The target was a Dabb family protein from Mycobacteriales, possibly a single domain of it, and the binder was a nanobody.

Target sequence: MIKHVVAFKFRSEISDLDQQYIFAALNSFPDDYPTMRNWTLAPNSSNRDDTMSHAFIVEFDTRADLDAYLTGAAHEKFVQEVWRPAVKTQIIVTLESVGSIADSE

Starting nanobody: QVQLVESGGGLVQPGGSLRLSCAASGSSLSTYIVGWYRQAPGEQRESVASMNSDGVTDYADSVKGRFTISRDNAKNTVALQMNSLKPEDTAVYYCHALRITRRGYESYWGQGTQVTVSS

Predicted complex (target, then binder):
């Protein structure tokens, strides 16, 4: 089980409407990438650290499935043409679960 | 379709100023988010300054107070005024136009103009 987590903050010039369009594009990724599981996109509700305003979390069964998503032409096109222009800062974390598969189901 | 052409790059001494211009053809930029990006050798392309259609701007921390983005919808141009230039500002500067819609997006890049800050 691989968890891929991206926490981010939009640039100031990205309007609320444009943010909603970008959220719609992000939320369509599980339809484009059937290996994605448990897709979550949500605002950051922490009162301790508001550096990042939102995050998305997604799971893959294997590293190979994650890598196919990250290196895919559609992903790279979206990243270069929309994501990089819209995001002021981000943190990307990829996590491997160890010894917890029975707890998750 | 939008074509973007940058101009105004060149060699300048530290502390100097340059004004970059980006001319658009094919469509008006008035409904686009416009921006300037830069890429130094061996580095990733980074945002420098941007402005949406309502005039809301965003600047990289490294250029705040020194660089100013502006647009002229009548001339269909975007400009970047760069003051107090530092050697670290040396890069190829790219103009960018982005429009996000319910059904997708339109994104266009210029070919770039070189800015070199060196004594």
């Amino acid at each position: 089980m691989i968890k891929h987590v991206v926490a981010f903050k939009f640039r100031s010039e990205i309007s609320d409407l444009d943010q909603q369009y970008i959220f719609a594009a992000l939320n369509s990724f599980p339809d484009d990438y059937p290996t994605m599981r448990n897709w979550t996109l949500a605002p950051n509700s922490s009162n301790r650290d508001d550096t990042m305003s939102h995050a998305f979390i997604v799971e893959f069964d294997t590293r190979a499935d994650l890598d196919a998503y990250l290196t895919g032409a559609a992903h790279e096109k979206f990243v270069q043409e929309v994501w990089r222009p819209a995001v002021k800062t981000q943190i990307i974390v990829t996590l491997e679960s160890v010894g917890s598969i029975a707890d998750s189901e | 379709q939008v074509q973007l052409v940058e101009s105004g790059g060149g060699l300048v001494q530290p502390g100097g100023s340059l004004r970059l211009s980006c001319a658009a053809s094919g469509s008006s930029l008035s409904t686009y988010i416009v921006g300037w990006y830069r890429q130094a050798p061996g580095e990733q392309r980074e945002s420098v300054a941007s402005m949406n259609s309502d005039g809301v701007t965003d600047y990289a921390d490294s250029v705040k107070g020194r660089f100013t983005i502006s647009r002229d919808n009548a001339k269909n141009t975007v400009a970047l005024q760069m003051n107090s230039l530092k050697p670290e500002d040396t890069a190829v500067y790219y103009c960018h136009a982005l429009r996000i819609t319910r059904r997708g997006y339109e994104s266009y890049w210029g070919q770039g103009t070189q800015v070199t800050v060196s004594s």

The target's site had two parts: a polar loop from R11 to S15, with K88 on a nearby strand, and a helical surface that included D18, Y21, I22, F78, E81, V82 and P85. The nanobody's CDR2 met the loop, and its CDR3 lay against the helices. Numbering runs sequentially along each chain, without an antibody scheme. Every structure and every effect on binding described here came from computation rather than experiment.

## Round 1: D58N/L98K

The D58N/L98K variant, set against the starting design, was predicted to be a much weaker binder, with no reliable binding mode. Binder D58 in CDR2 had hydrogen-bonded to target S12 and formed a salt bridge with target K88. Asparagine removed that negative charge, while lysine put a positive one at the edge of CDR3's contact. Either could have been responsible.

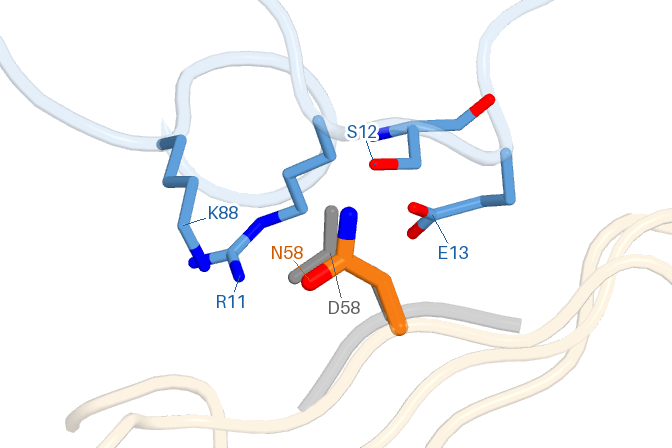
D58N laid onto the earlier pose near target R11, S12, E13 and K88, with the old side chain gray, the new one orange and target residues blue. Here and below, any dashes link polar atoms that lie close in one sampled model; the text goes by what most predictions agree on, which may be fewer bonds.

## Round 2: Y59N/Y105F

Where Y59N/Y105F was made, predicted affinity slipped. CDR2 position 59 kept its backbone hydrogen bond to target K88. In CDR3, phenylalanine, lacking tyrosine's hydroxyl, still packed against target F78 and V82 but exchanged E81 for A25. Binder S107 also lost its hydrogen bond to the E81 backbone, so a looser hold on E81 may have mattered.

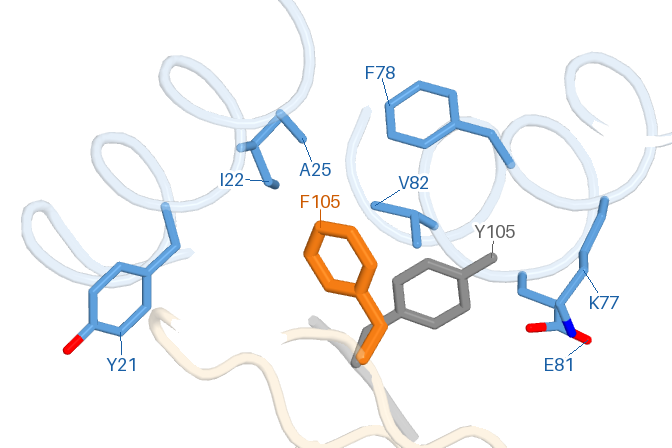
Y105F with target A25, F78, E81 and V82.

## Round 3: N52R/T57V

The N52R/T57V variant was modelled as a far worse binder than the working design and could not be placed with confidence. Binder N52 had hydrogen-bonded to the backbone of target E13, whereas T57 only grazed target S12. Arginine might seem a natural partner for glutamate, but it was perhaps too long to replace a close backbone contact.

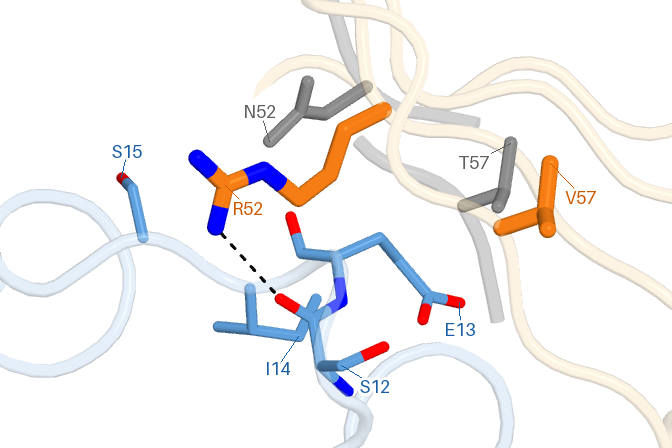
N52R/T57V beside target S12, E13, I14 and S15.

## Round 4: S50T/L98V

The binder with S50T/L98V was predicted to underperform the working design badly, and its position became uncertain. Binder S50 in CDR2 had hydrogen-bonded to target E13. Threonine kept the hydroxyl but added a methyl group that may have crowded the loop, although the shortening of L98 could also have contributed.

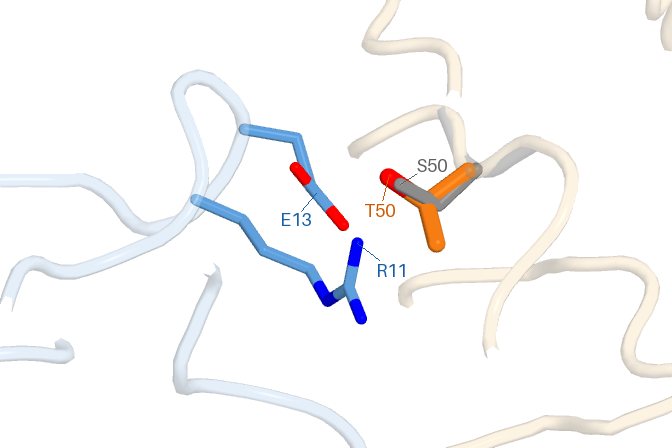
S50T laid onto the earlier pose near target R11 and E13.

## Round 5: L98F/R102L

With L98F/R102L in CDR3, predicted affinity fell steeply and no dependable complex emerged. Binder R102 had rested against target Y21, and leucine lacks the reach and flat, charged tip that suit arginine to an aromatic ring. Phenylalanine simultaneously added bulk near target E81 and P85, leaving the cause unresolved.

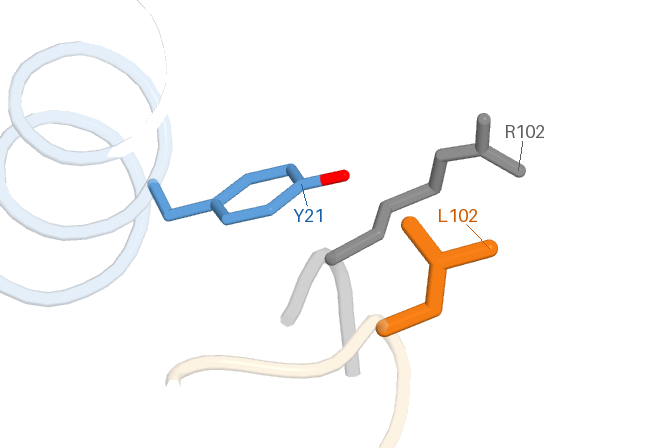
R102L beside target Y21.

## Round 6: T101H/Y105W

The T101H/Y105W variant, set against the working design, was a stronger binder in the prediction and was carried forward. Binder position 101 only brushed target Y21, before and after. Tryptophan at 105 kept the packing on target F78, E81 and V82, extended it to K77, and hydrogen-bonded to E81. A broad ring with an NH donor plausibly suited this greasy patch with an acidic edge, though it was not tested alone.

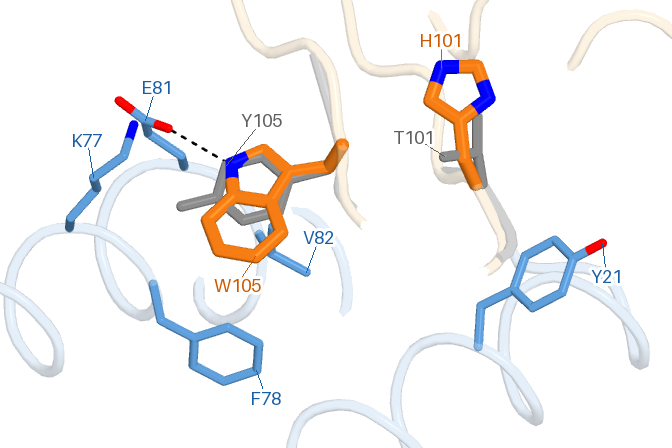
T101H/Y105W with target Y21, K77, F78, E81 and V82.

## Round 7: I100V/W105M

Where I100V/W105M was made, computed affinity dropped sharply and the binding mode became unreliable. Binder I100 had packed against target D18, Y21 and I22. Valine offered less reach there, and methionine had neither tryptophan's flat surface nor its hydrogen-bond donor. Together they probably left too little of CDR3 against the helices.

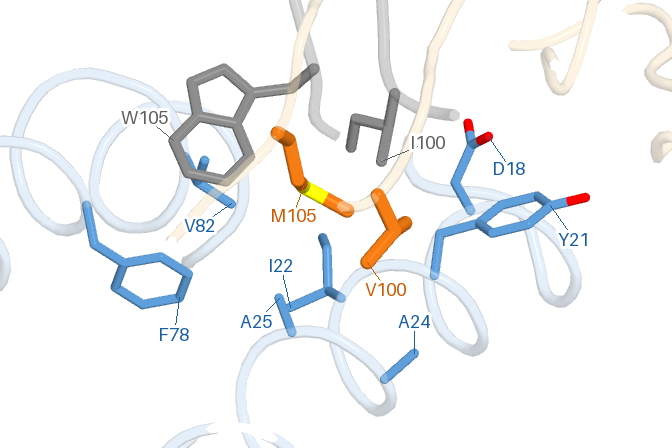
I100V/W105M with target D18, Y21, I22, F78 and V82.

## Round 8: V56I/S107R

The V56I/S107R variant was expected to be a worse binder than the working design. Isoleucine in CDR2 touched target S12 as well as E13. Arginine in CDR3 formed no salt bridge with target E81, and the hydrogen bond from position 107 moved from that residue's backbone to Q80's. Framework Y37 lost contact with target P85. These mixed changes did not clearly explain the decline.

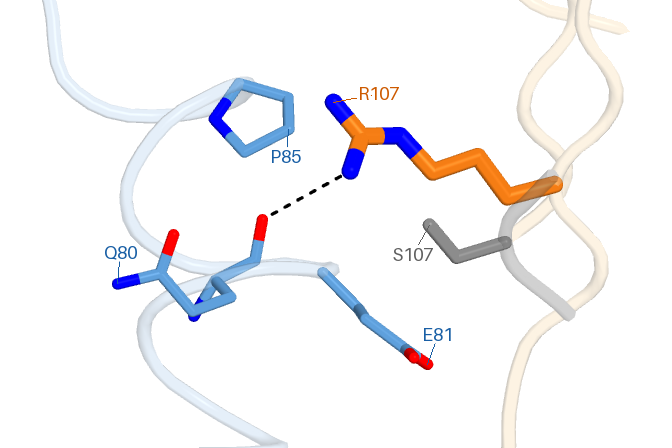
S107R with target Q80, E81 and P85.

## Round 9: Y59L/S107P

The binder with Y59L/S107P was predicted to outbind the working design, and replaced it. Yet both positions lost hydrogen bonds, 59 to target K88 and 107 to target E81, against which proline still packed. Binder T57 gained a backbone hydrogen bond to target S12 as D58 stopped packing there, and L98 took over from Y37 against target P85. Proline may have stiffened CDR3 in a useful shape, but the contacts alone did not account for the gain.

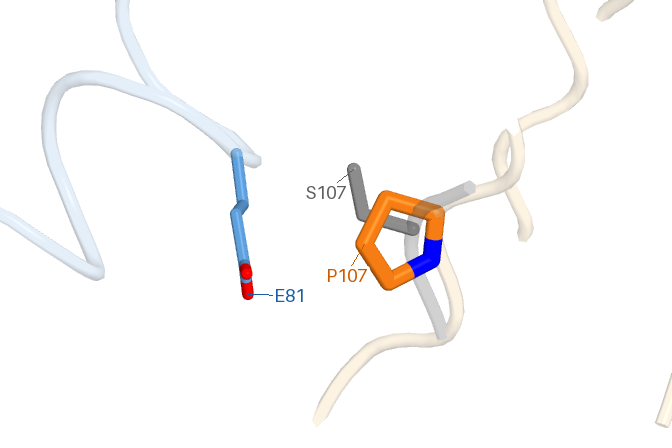
S107P beside target E81.

## Round 10: D58R/H101T

With D58R/H101T, modelled affinity fell a long way, and the nanobody had no convincing placement. In the working design, binder D58 formed salt bridges with both target R11 and K88, so arginine put a positive charge between two others. Repulsion was the likelier cause, since threonine at 101 had been compatible with the starting complex.

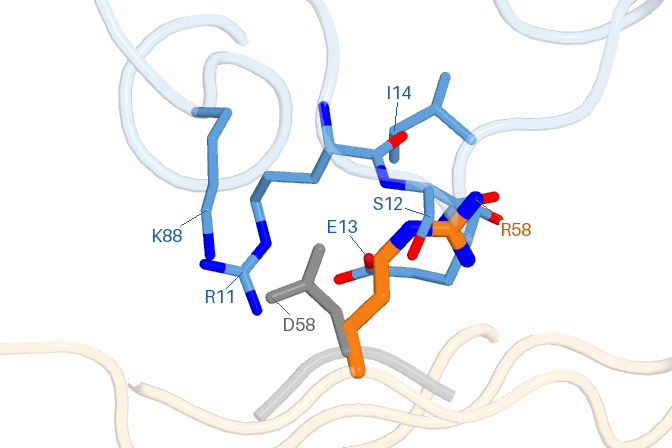
D58R laid onto the earlier pose near target R11, S12, E13 and K88.

## Round 11: V56Y/D58S

The V56Y/D58S variant, set against the working design, was computed to be a far weaker binder, again without a trustworthy pose. Serine at 58 could offer hydrogen bonds but no charge for target R11 and K88. Tyrosine also placed a large ring where the compact binder V56 had lain against target E13.

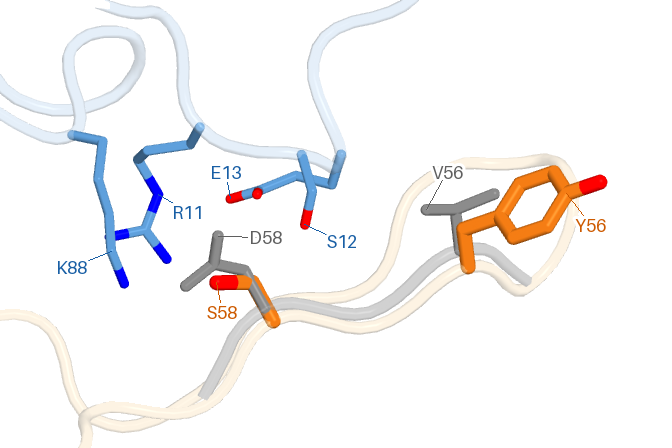
V56Y/D58S laid onto the earlier pose near target R11, S12, E13 and K88.

## Round 12: I33N/V56L

Where I33N/V56L was made, predicted affinity slid markedly. CDR1 position 33, previously at the fringe of the interface, gained a hydrogen bond to target D18, and leucine at 56 still packed on target E13. However, binder D58 lost its salt bridge to target R11. The new hydrogen bond may not have repaid the cost of shielding polar groups from water, though the size of the drop remained unexplained.

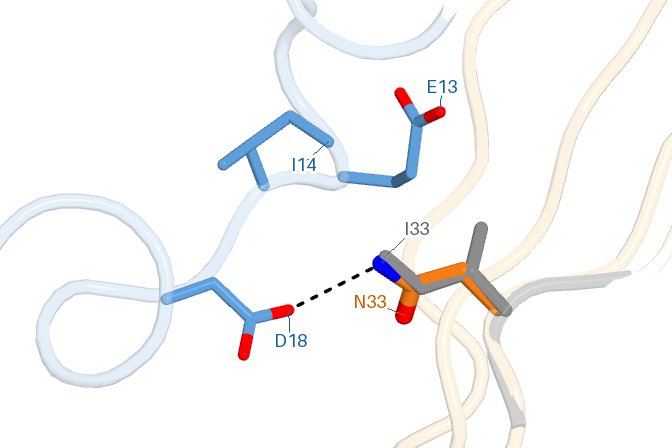
I33N with target E13, I14 and D18.

## Round 13: L59F/L98F

The L59F/L98F variant was predicted to be a worse binder than the working design. Binder position 59 remained marginal to target K88, while F98 touched target V82 in addition to P85. Binder V56 and D58 gained packing on target S12, but T57 lost its hydrogen bond there. The extra packing brought no net benefit, for reasons the contacts left unclear.

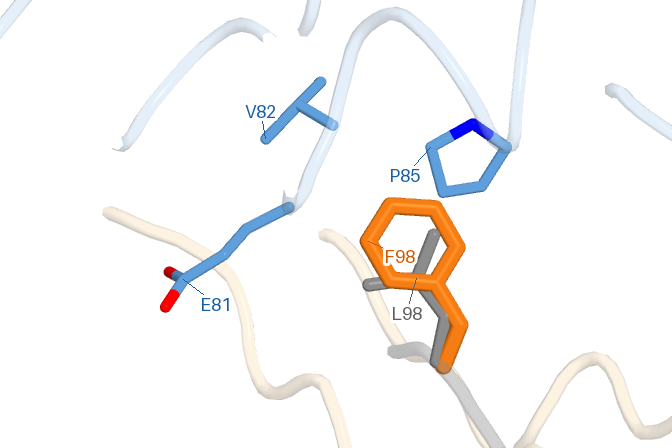
L98F with target E81, V82 and P85.

## Round 14: R102P/W105F

The binder with R102P/W105F was expected to fall well short of the working design. Proline at 102 still touched target Y21, though it may have strained CDR3. Phenylalanine at 105 shifted toward target A25, as in round 2, giving up K77 and E81, hydrogen bond included. Binder L98 also left target P85. The repeat suggested that position 105 needed a polar group as well as a ring.

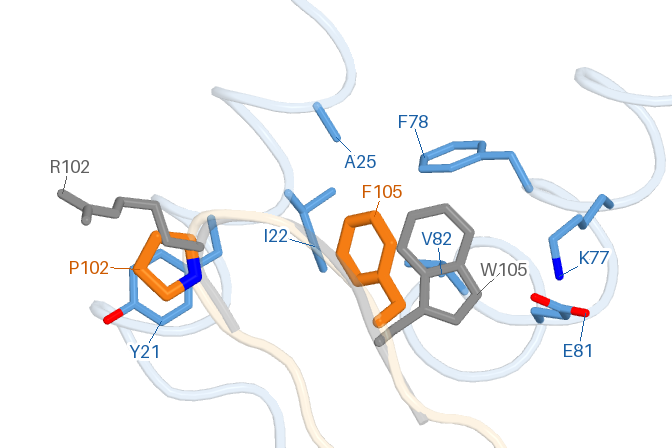
R102P/W105F with target Y21, A25, K77, F78, E81 and V82.

## Round 15: S50A/D58T

With S50A/D58T, computed affinity plunged and the pose became doubtful. Alanine removed the hydroxyl of binder S50, which in the working design hydrogen-bonded to target R11 and E13, and threonine removed the charge at 58. The polar network around the target's loop was thus probably weakened at two points.

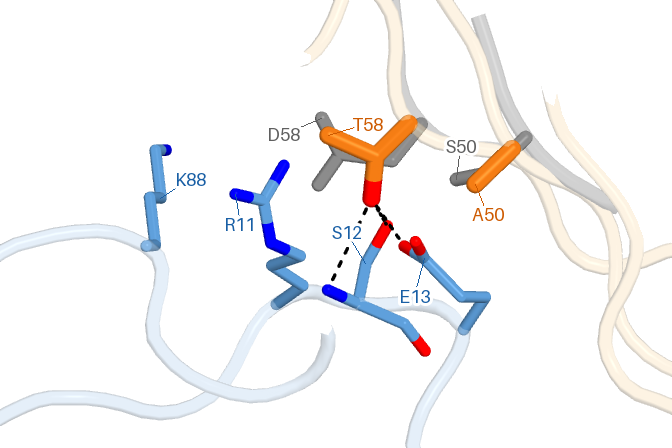
S50A/D58T with target R11, S12, E13 and K88.

## Round 16: D58R/L59Y

The D58R/L59Y variant, set against the working design, was a much weaker binder in the model, with no credible placement. Tyrosine at 59 merely restored the starting residue. As in round 10, suspicion fell on the binder's new arginine facing target R11 and K88.

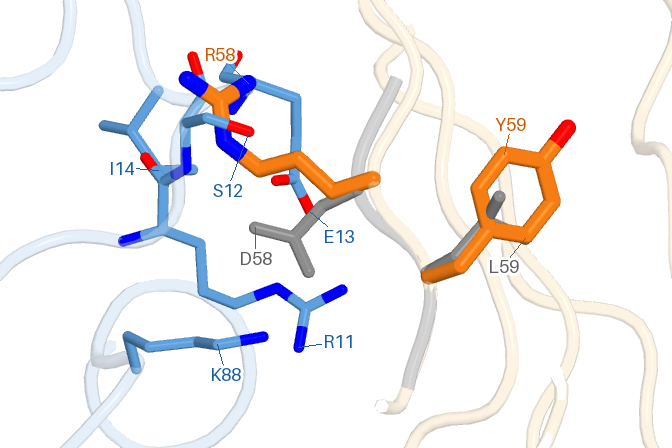
D58R/L59Y laid onto the earlier pose near target R11, S12, E13 and K88.

## Round 17: V56N/P107S

Where V56N/P107S was made, predicted affinity declined steeply. Serine at 107 regained its hydrogen bond to the backbone of target E81, and binder Y37 replaced L98 against target P85, adding a backbone hydrogen bond. But the polar N56 hardly reached target E13, and binder D58 lost its salt bridge to target R11. The added hydrogen bonds apparently could not offset a looser CDR2 and the loss of proline.

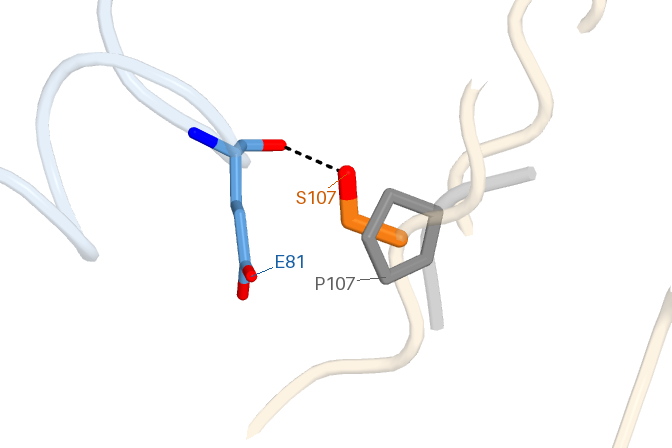
P107S beside target E81.

## Round 18: L59W/I100L

The L59W/I100L variant was predicted to be a better binder than the working design and was kept. Leucine at 100 retained target D18, Y21 and I22 and also reached V82, plausibly filling the space between the helices better. W59 restored the backbone hydrogen bond to target K88, and binder V56 and D58 gained packing on target S12. The gain, attributable only to the pair, came despite the loss of three binder contacts: T57 with target S12, D58's salt bridge with R11, and L98 with P85.

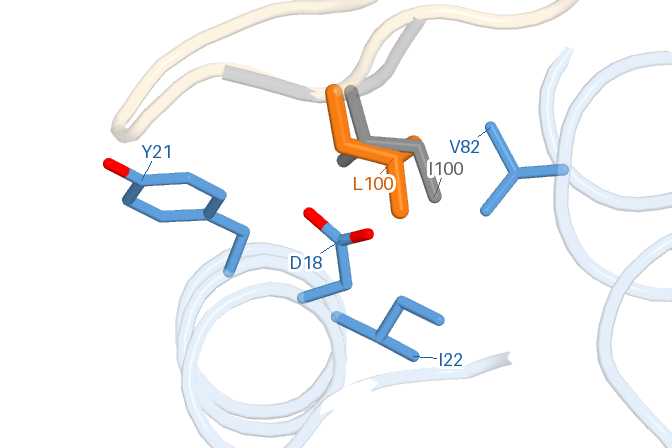
I100L with target D18, Y21, I22 and V82.

## The resulting design

The best design overall carried Y59W/I100L/T101H/Y105W/S107P. It was predicted to bind far better than the starting nanobody, with a confidently modelled interface.

Final nanobody: QVQLVESGGGLVQPGGSLRLSCAASGSSLSTYIVGWYRQAPGEQRESVASMNSDGVTDWADSVKGRFTISRDNAKNTVALQMNSLKPEDTAVYYCHALRLHRRGWEPYWGQGTQVTVSS

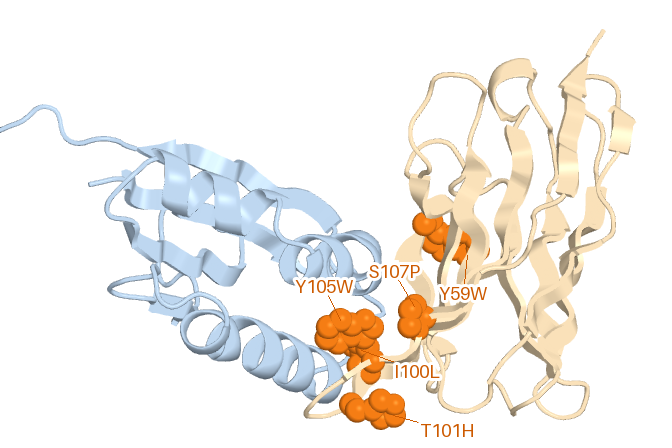
The whole final complex, with the target pale blue, the binder pale orange and side chains that differ from the start as orange spheres.

Because substitutions always came in pairs, preferences at single positions remained inferences. Against the target's loop, the predictions favored conserving the binder's polar contacts: framework S47 for target R11, small S50 for R11 and E13, N52 for the E13 backbone, and a compact valine at 56. Acidic D58 suited target S12 and K88 despite lying near E13, and every variant that replaced it lost a reliable pose. Position 59 bonded through its backbone and showed no simple side-chain rule.

Against the helices, the predictions favored leucine at binder position 100 for target Y21, I22 and V82, and tryptophan at 105 to cover F78 and V82 while hydrogen-bonding to E81. Binder R102 beside target Y21, P107 against E81 and H96 on P85 completed the surface. The predictions argued against neutral or positive residues at 58, bulk at 52, smaller side chains at 100 and 105, and adding a hydrogen bond at the expense of existing contacts.